# Nanobody edits at the surface of ComFB

The starting design is a 112-residue nanobody (VHH) modelled against late competence development protein ComFB from Microcoleaceae, possibly just one domain of it.

Target sequence: MLPKLINLTLYLVIKEVDSVLEDCPKQAYQAAFSIQQWRHKLINCVLNQIPNYYTIIKDMKDLPEDPTILYRCPEEQSILKALIYKSMAEVLQQNSESISGDIVQEQSSNNY

Starting nanobody: EVQLVESGGGLVQAGGSLRLSCVASGIDVEESIIAWYRQPPGNERDWVATIAEGYIDLADSVKGRFTVSRDNAKNTLYLQMNSLEPEDTATYYCWDYFNKIWGQGTLVTVSS

Predicted starting complex, target first:
């Protein structure tokens, strides 16, 4: 099989965003970033503020299921989580009307 | 010019408390990601804490004993250290993630 070029930073960001949203007590964050458009905007916002590192792997299963072992030092995870929280607040603040409308539209389509 | 200035270090007996300050200029601490580090004599710097808007994290070795806070009006971060142990003896630094700037440090000596 051909080796794959993987953005390791993106892999970590996706896993940490999902972890933060799973553990976050604020329902507004969970509602907003469960919508893929806004989740992708959050991920892009975070990626644009950190250096991106790439690696080559033979198979996707070579990536650990727990991404925390990929951090080079403990503070990398802490800083990334801090950046995710900061970015969530910024995306919500800058896009509050569009996000509120998308949440309402999701509810309306479910109710037919 | 971005600067971070730590203060409040000194000699304290084991079991005692001390509050360190990190005064920032050239940045707003409210919009920054700042970390506390410490360097024990003869050792490498160790991460202690991260603070950002909506997020605080502490290293396991200091959880329950140290707290971090921010005073945005004074553009200052605090590290409250309680139940100090001789192993907490170190030079303490604050660090700004976005500018990659260190303060000059403040020495804490915990005597038994």
């Amino acid at each position: 099989m051909l080796p794959k070029l993987i953005n390791l930073t993106l892999y970590l960001v996706i896993k940490e965003v999902d972890s933060v949203l799973e553990d976050c007590p604020k329902q507004a964050y969970q509602a907003a970033f469960s919508i893929q458009q806004w989740r992708h905007k959050l991920i892009n916002c975070v990626l644009n503020q950190i250096p991106n590192y790439y690696t080559i792997i033979k198979d996707m299963k070579d990536l650990p299921e727990d991404p925390t072992i990929l951090y080079r030092c403990p503070e990398e995870q802490s800083i990334l989580k801090a950046l995710i929280y900061k970015s969530m607040a910024e995306v919500l603040q800058q896009n509050s009307e569009s996000i509120s409308g998308d949440i309402v539209q999701e509810q309306s389509s479910n109710n037919y | 010019e971005v600067q971070l200035v730590e203060s409040g270090g000194g000699l304290v007996q084991a079991g005692g408390s001390l509050r360190l300050s990190c005064v920032a200029s050239g940045i707003d601490v409210e919009e920054s990601i700042i970390a506390w580090y410490r360097q024990p004599p003869g050792n490498e710097r160790d991460w202690v804490a991260t603070i950002a808007e909506g997020y605080i994290d502490l290293a396991d070795s200091v959880k329950g004993r140290f707290t971090v806070s921010r005073d945005n009006a004074k553009n200052t971060l605090y590290l409250q250290m309680n139940s100090l142990e001789p192993e907490d003896t170190a030079t303490y630094y604050c660090w700004d993630y976005f500018n990659k700037i260190w303060g000059q440090g403040t020495l804490v000596t915990v005597s038994s």

Numbering is sequential along each chain, not an antibody scheme. The nanobody lies along the target helix spanning Glu75 to Lys86. Its framework Tyr37 and Trp47 meet target Glu75. In CDR2, Thr50 and Asp57 hydrogen-bond to target Ser78, while Ala52 and Tyr55 cover target Ala82. Ile33 in CDR1 and Phe98 in CDR3 flank target Leu83, and Tyr97 in CDR3 hydrogen-bonds to the backbone of target Gln49.

Structures and outcomes are all computed, not measured, with each effect inferred from a predicted interface score. Every variant edits the nanobody and is compared with the working design, the best so far.

## 1. Positions 55 and 98

Alanine in place of Tyr55, with leucine in place of Phe98, is expected to hurt greatly. Tyr55 had covered target Lys81, Ala82 and Tyr85, and Phe98 target Leu83 and Lys86. Without these rings the nanobody docks differently: Ala55 grazes target Lys4, Leu5 and Ile6, and Leu98 meets target Tyr11 and Pro67. The starting design stays.

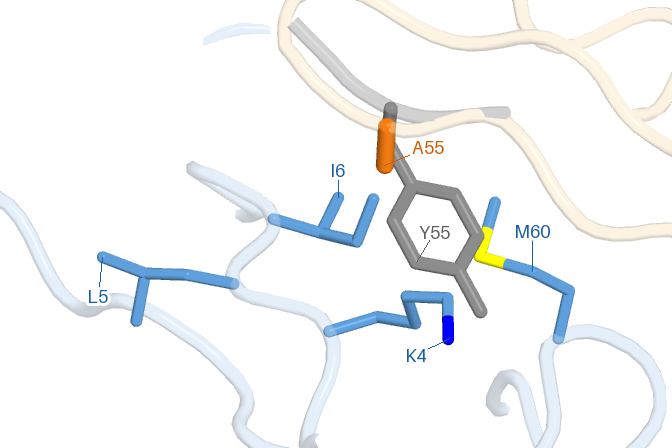
Alanine (orange) in place of Tyr55 (gray) near target Lys4, Leu5 and Ile6 (blue), with the old binder overlaid on the new pose. The close-ups each come from a single predicted structure, whose polar contacts are dashed; the text goes by what most predictions agree on, which may be fewer bonds.

## 2. Positions 50 and 98

With methionine in place of Thr50 and isoleucine in place of Phe98, the variant is inferior by the score. Lacking a hydroxyl, Met50 trades the hydrogen bond to target Ser78 for contact with target Ile79. Ile98 keeps target Lys86 but loses Leu83. A new bond from Tyr55 to target Ser78 apparently falls short of compensating.

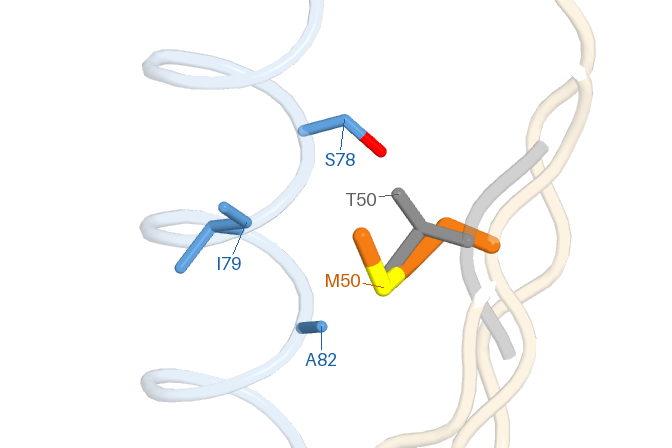
Methionine in place of Thr50, with target Ser78, Ile79 and Ala82.

## 3. Positions 33 and 57

Methionine in place of both Ile33 and Asp57 is expected to hurt badly. The model cannot place this variant reliably. Ile33 had rested against target Ala82 and Leu83, where a longer chain may not fit, and Met57 cannot readily reproduce aspartate's hydrogen bond to target Ser78.

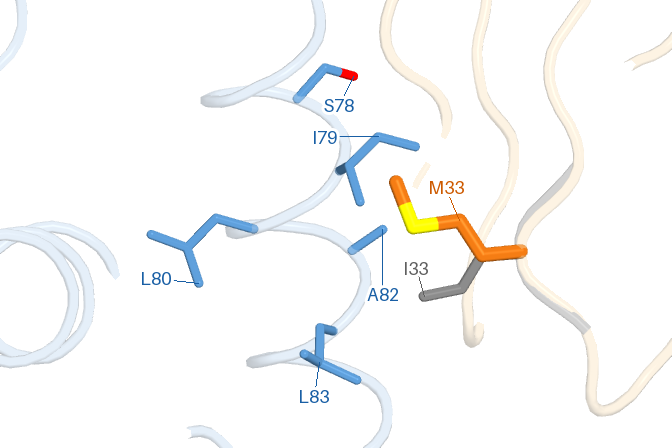
Methionine in place of Ile33, overlaid on the earlier pose by target Ala82 and Leu83.

## 4. Positions 97 and 98

Proline in place of Tyr97 and serine in place of Phe98 give an inferior variant by the score. The two CDR3 rings had reached target Gln49, Ile79, Leu83 and Lys86. Neither replacement keeps a lasting contact, probably because both are too short.

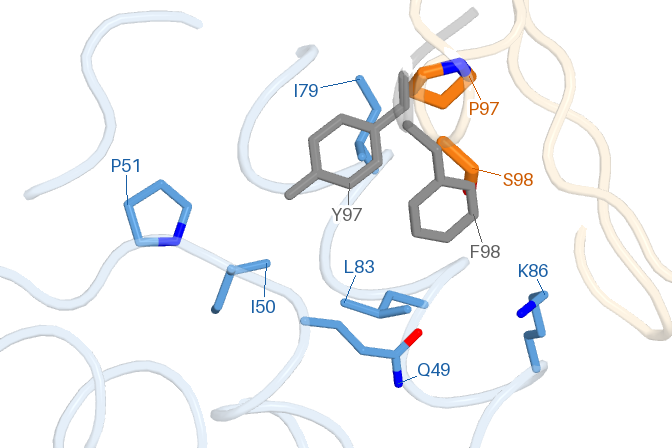
Proline in place of Tyr97 and serine in place of Phe98, with target Gln49, Ile79, Leu83 and Lys86.

## 5. Positions 33 and 98

Arginine in place of Ile33, alongside leucine in place of Phe98, is far inferior by the score. No dependable pose emerges. Both original residues touched target Leu83, and a long, charged arginine seems ill suited to that nonpolar spot near target Lys86.

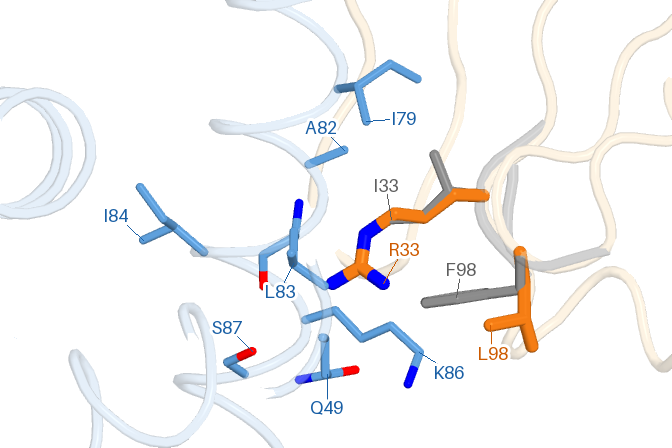
Arginine in place of Ile33 and leucine in place of Phe98, overlaid on the earlier pose by target Ala82, Leu83 and Lys86.

## 6. Positions 31 and 55

Aspartate in place of Glu31 and tryptophan in place of Tyr55 are together expected to hurt. Position 31 still only brushes target Lys86, and the larger ring covers the same target Lys81, Ala82 and Tyr85. The contacts do not explain the decline.

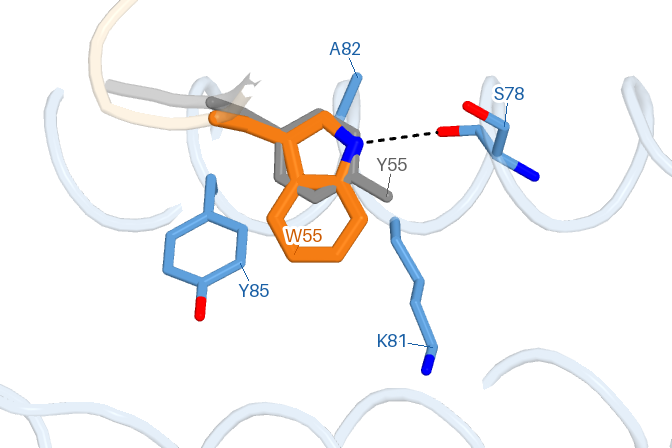
Tryptophan in place of Tyr55, with target Lys81, Ala82 and Tyr85.

## 7. Positions 55 and 57

The variant with leucine in place of Tyr55 and histidine in place of Asp57 is much inferior by the score. Leu55 retains target Ala82 and Tyr85 but loses Lys81. His57 preserves the hydrogen bond to target Ser78, so the missing ring or the lost negative charge may be responsible.

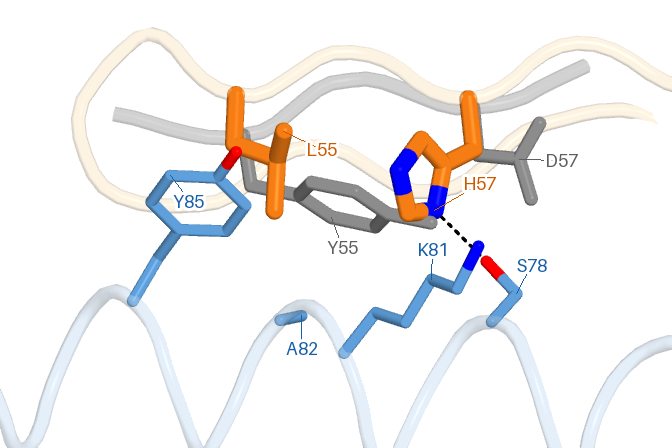
Leucine in place of Tyr55 and histidine in place of Asp57, with target Ser78, Lys81, Ala82 and Tyr85.

## 8. Positions 52 and 57

Valine in place of Ala52, with serine in place of Asp57, is expected to hurt severely. The docking becomes uncertain. Ala52 had sat directly against target Ala82, perhaps leaving no room for a branched side chain, and serine may be too short to bond to target Ser78.

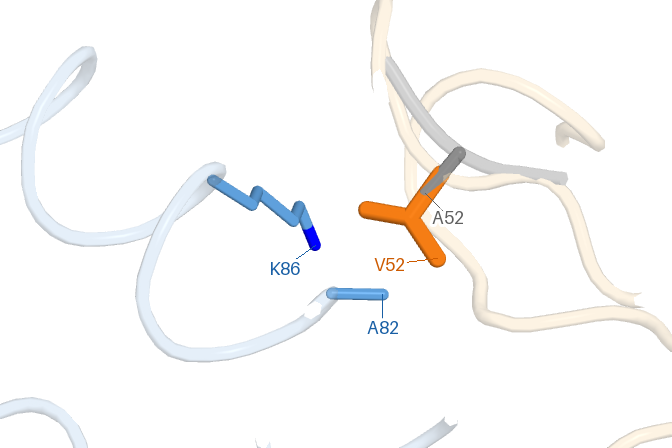
Valine in place of Ala52, with target Ala82 and Lys86.

## 9. Positions 31 and 98

Isoleucine in place of Glu31 and asparagine in place of Phe98 leave the score about level. Position 31 remains at the fringe of target Lys86. Asn98 gives up the ring's contacts with target Leu83 and Lys86, while Ile33 gains the latter. Phe98 may therefore be dispensable, unless the other edit offsets its loss. The starting design remains the working design.

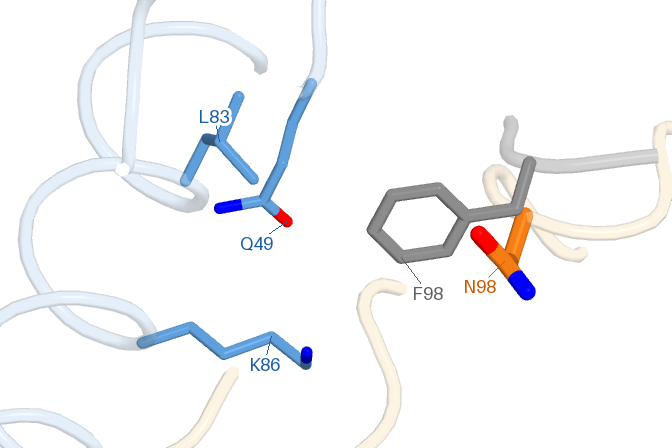
Asparagine in place of Phe98, with target Gln49, Leu83 and Lys86.

## 10. Positions 33 and 50

Threonine in place of Ile33, plus phenylalanine in place of Thr50, is far inferior by the score. The model finds no convincing placement. Thr33 adds polarity where isoleucine met target Ala82 and Leu83, while Phe50 puts a bulky ring where a hydroxyl bonded to target Ser78. Either could disrupt the fit.

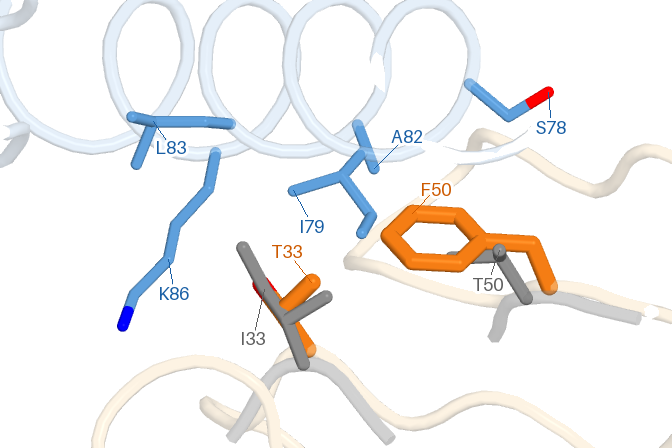
Threonine in place of Ile33 and phenylalanine in place of Thr50, with target Ser78, Ala82 and Leu83.

## 11. Positions 57 and 97

Alanine in place of Asp57 and glutamate in place of Tyr97 are expected to hurt substantially. The pose is unresolved. The edits remove the side chains that bonded to target Ser78 and the Gln49 backbone, and glutamate is probably a poor partner for nonpolar target Ile79.

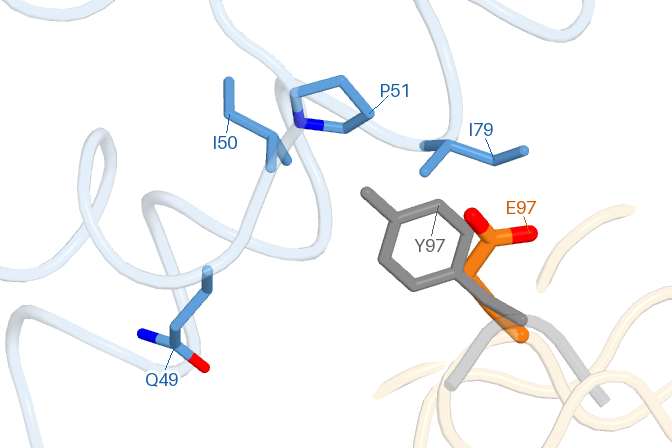
Glutamate in place of Tyr97, with target Gln49, Ile50, Pro51 and Ile79.

## 12. Positions 33 and 53

With leucine in place of Ile33 and arginine in place of Glu53, the variant is greatly inferior by the score. No trustworthy complex forms in the model. Leucine's different branching may fit target Ala82 and Leu83 poorly. Glu53 had only skimmed target Tyr85 and Lys86, but reversing its charge could repel that lysine.

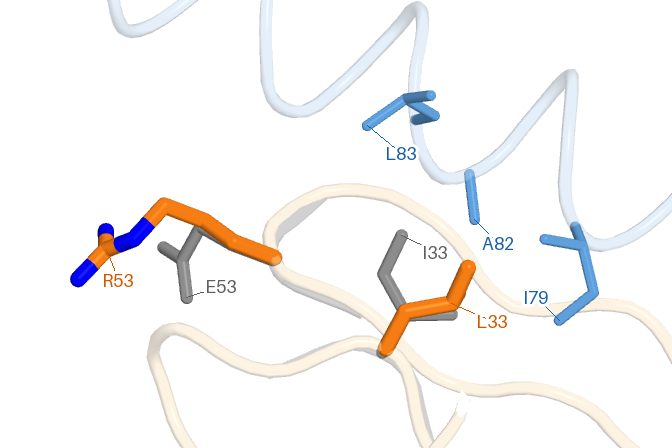
Leucine in place of Ile33 and arginine in place of Glu53, overlaid on the earlier pose by target Ile79, Ala82 and Leu83.

## 13. Positions 53 and 54

Proline in place of Glu53, with methionine in place of Gly54, is expected to help. Gly54 had scarcely reached target Tyr85, whereas methionine's flexible, nonpolar chain lies against target Lys26, Tyr29 and Tyr85. Pro53 makes little contact but may stiffen CDR2. The backbone of Glu31 also gains a hydrogen bond to target Lys86, which Ile33 now touches. Neither edit is isolated, and both enter the working design.

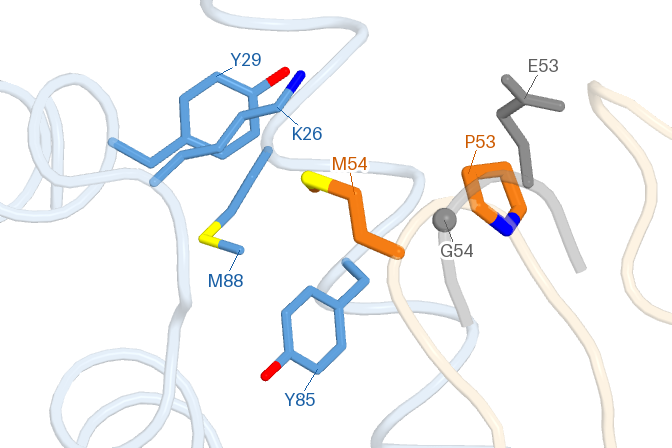
Proline in place of Glu53 and methionine in place of Gly54, with target Lys26, Tyr29 and Tyr85.

## 14. Positions 33 and 55

Tryptophan in place of Ile33 and leucine in place of Tyr55 are expected to hurt heavily. The model settles on no clear pose. Tryptophan probably crowds isoleucine's place against target Ala82, Leu83 and Lys86, and leucine offers less surface than the ring spanning target Ser78, Lys81, Ala82 and Tyr85.

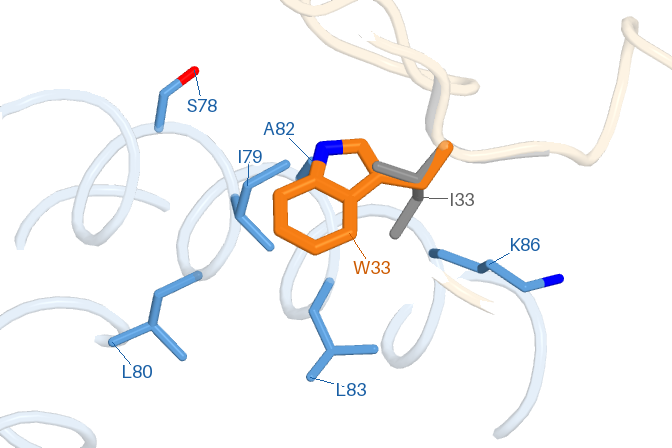
Tryptophan in place of Ile33, overlaid on the earlier pose by target Ala82, Leu83 and Lys86.

## 15. Positions 97 and 98

Glycine in place of Tyr97, paired with tryptophan in place of Phe98, is far inferior by the score. Placement is again unreliable. Glycine leaves no side chain to cover target Ile79 and may loosen CDR3, while tryptophan adds bulk where Phe98 met target Leu83 and Lys86.

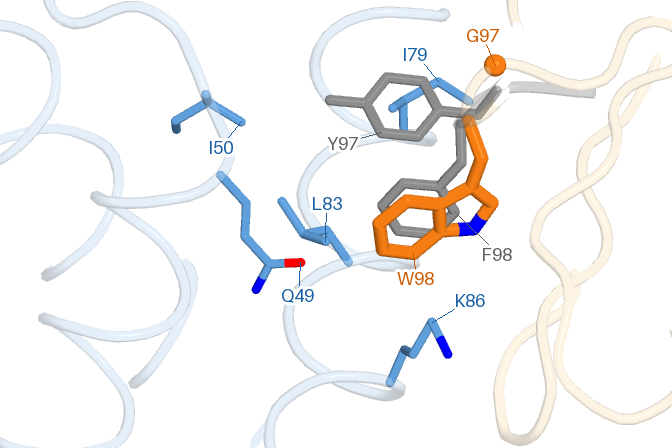
Glycine in place of Tyr97 and tryptophan in place of Phe98, overlaid on the earlier pose by target Ile79, Leu83 and Lys86.

## 16. Positions 31 and 33

Threonine in place of Glu31 and valine in place of Ile33 make the variant superior by the score. Thr31 keeps the backbone hydrogen bond to target Lys86. Val33, branched like isoleucine but smaller, holds target Ala82 and Lys86 and releases Leu83. Tyr97 now reaches that leucine and Phe98 gains target Gln49, suggesting that CDR3 has room to settle closer. The edits share the credit and join the working design.

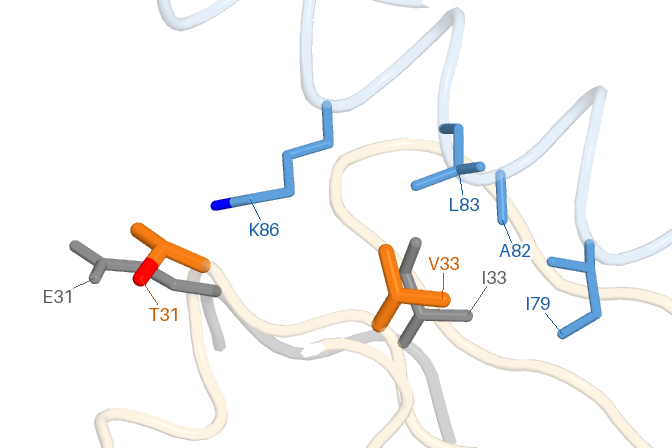
Threonine in place of Glu31 and valine in place of Ile33, with target Ala82, Leu83 and Lys86.

## 17. Positions 58 and 97

Tyrosine in place of Leu58, with histidine in place of Tyr97, is expected to hurt considerably. Position 58 has no persistent target contact either way. The shorter His97 still touches target Ile79 and Leu83 but loses the hydrogen bond to the Gln49 backbone. Asp57 also loses its bond to target Ser78.

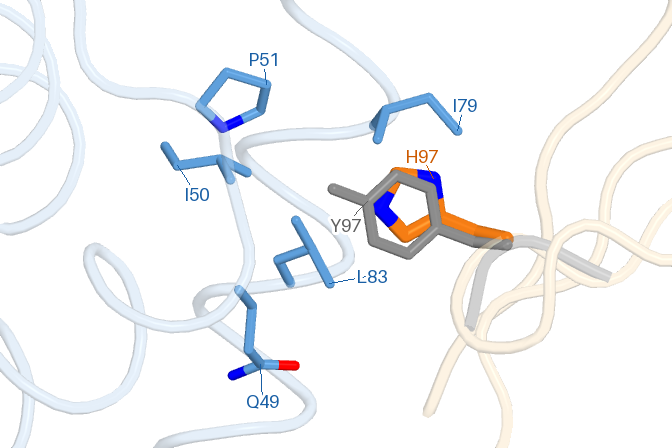
Histidine in place of Tyr97, with target Gln49, Ile79 and Leu83.

## 18. Positions 56 and 97

Lysine in place of Ile56 and histidine in place of Tyr97 are much inferior by the score. Neither residue at 56 engages the target consistently. His97 again retains target Ile79 and Leu83 without bonding to Gln49. The bonds from Thr31 to target Lys86 and Asp57 to target Ser78 disappear, as does Phe98's contact with target Leu83. Two similar declines implicate histidine, though it is never tested alone.

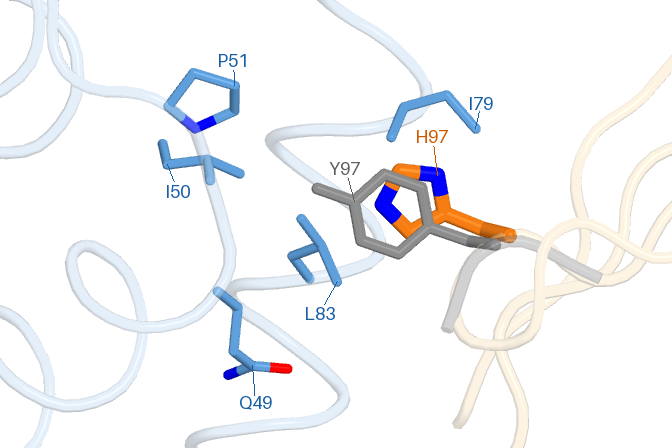
Histidine in place of Tyr97, with target Gln49, Pro51, Ile79 and Leu83.

## The resulting design

Variant 16 is best overall, carrying Thr31, Val33, Pro53 and Met54. It is superior to the start by the score, and its predicted interface is moderately confident.

Final nanobody: EVQLVESGGGLVQAGGSLRLSCVASGIDVETSVIAWYRQPPGNERDWVATIAPMYIDLADSVKGRFTVSRDNAKNTLYLQMNSLEPEDTATYYCWDYFNKIWGQGTLVTVSS

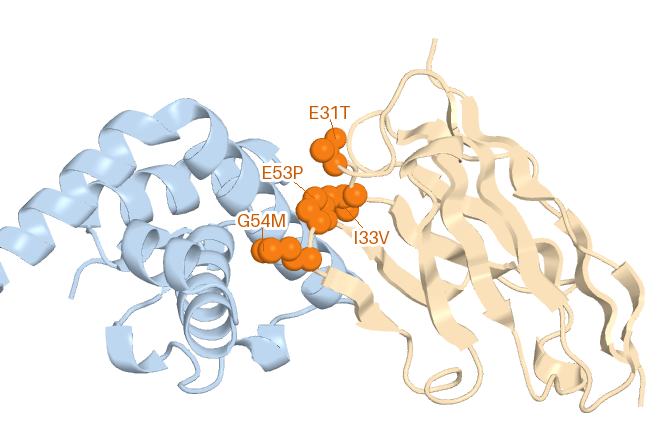
The final complex, with the target pale blue, the binder pale orange and side chains that differ from the start as orange spheres.

## What the predictions favor

Because edits come in pairs, these preferences are inferences. Near target Ala82, the predictions favor compact nonpolar side chains: valine or isoleucine at binder position 33 and alanine at 52. Tyrosine suits 55, covering target Lys81, Ala82 and Tyr85, and 97, where it lies against target Ile79 and Leu83 and bonds to the Gln49 backbone. Binder Thr50 and Asp57 supply short polar partners for target Ser78, while the unedited Tyr37 and Trp47 cover the helix around target Glu75.

At the edge, binder Met54, paired with Pro53, extends the interface to target Lys26 and Tyr29. Position 31 bonds to target Lys86 through its backbone and seems tolerant of different side chains, and 98 appears less demanding than 97.

The predictions argue against bulky, polar or differently branched residues at binder position 33, extra bulk at 50 or 52, and replacing Tyr55, Asp57 or Tyr97.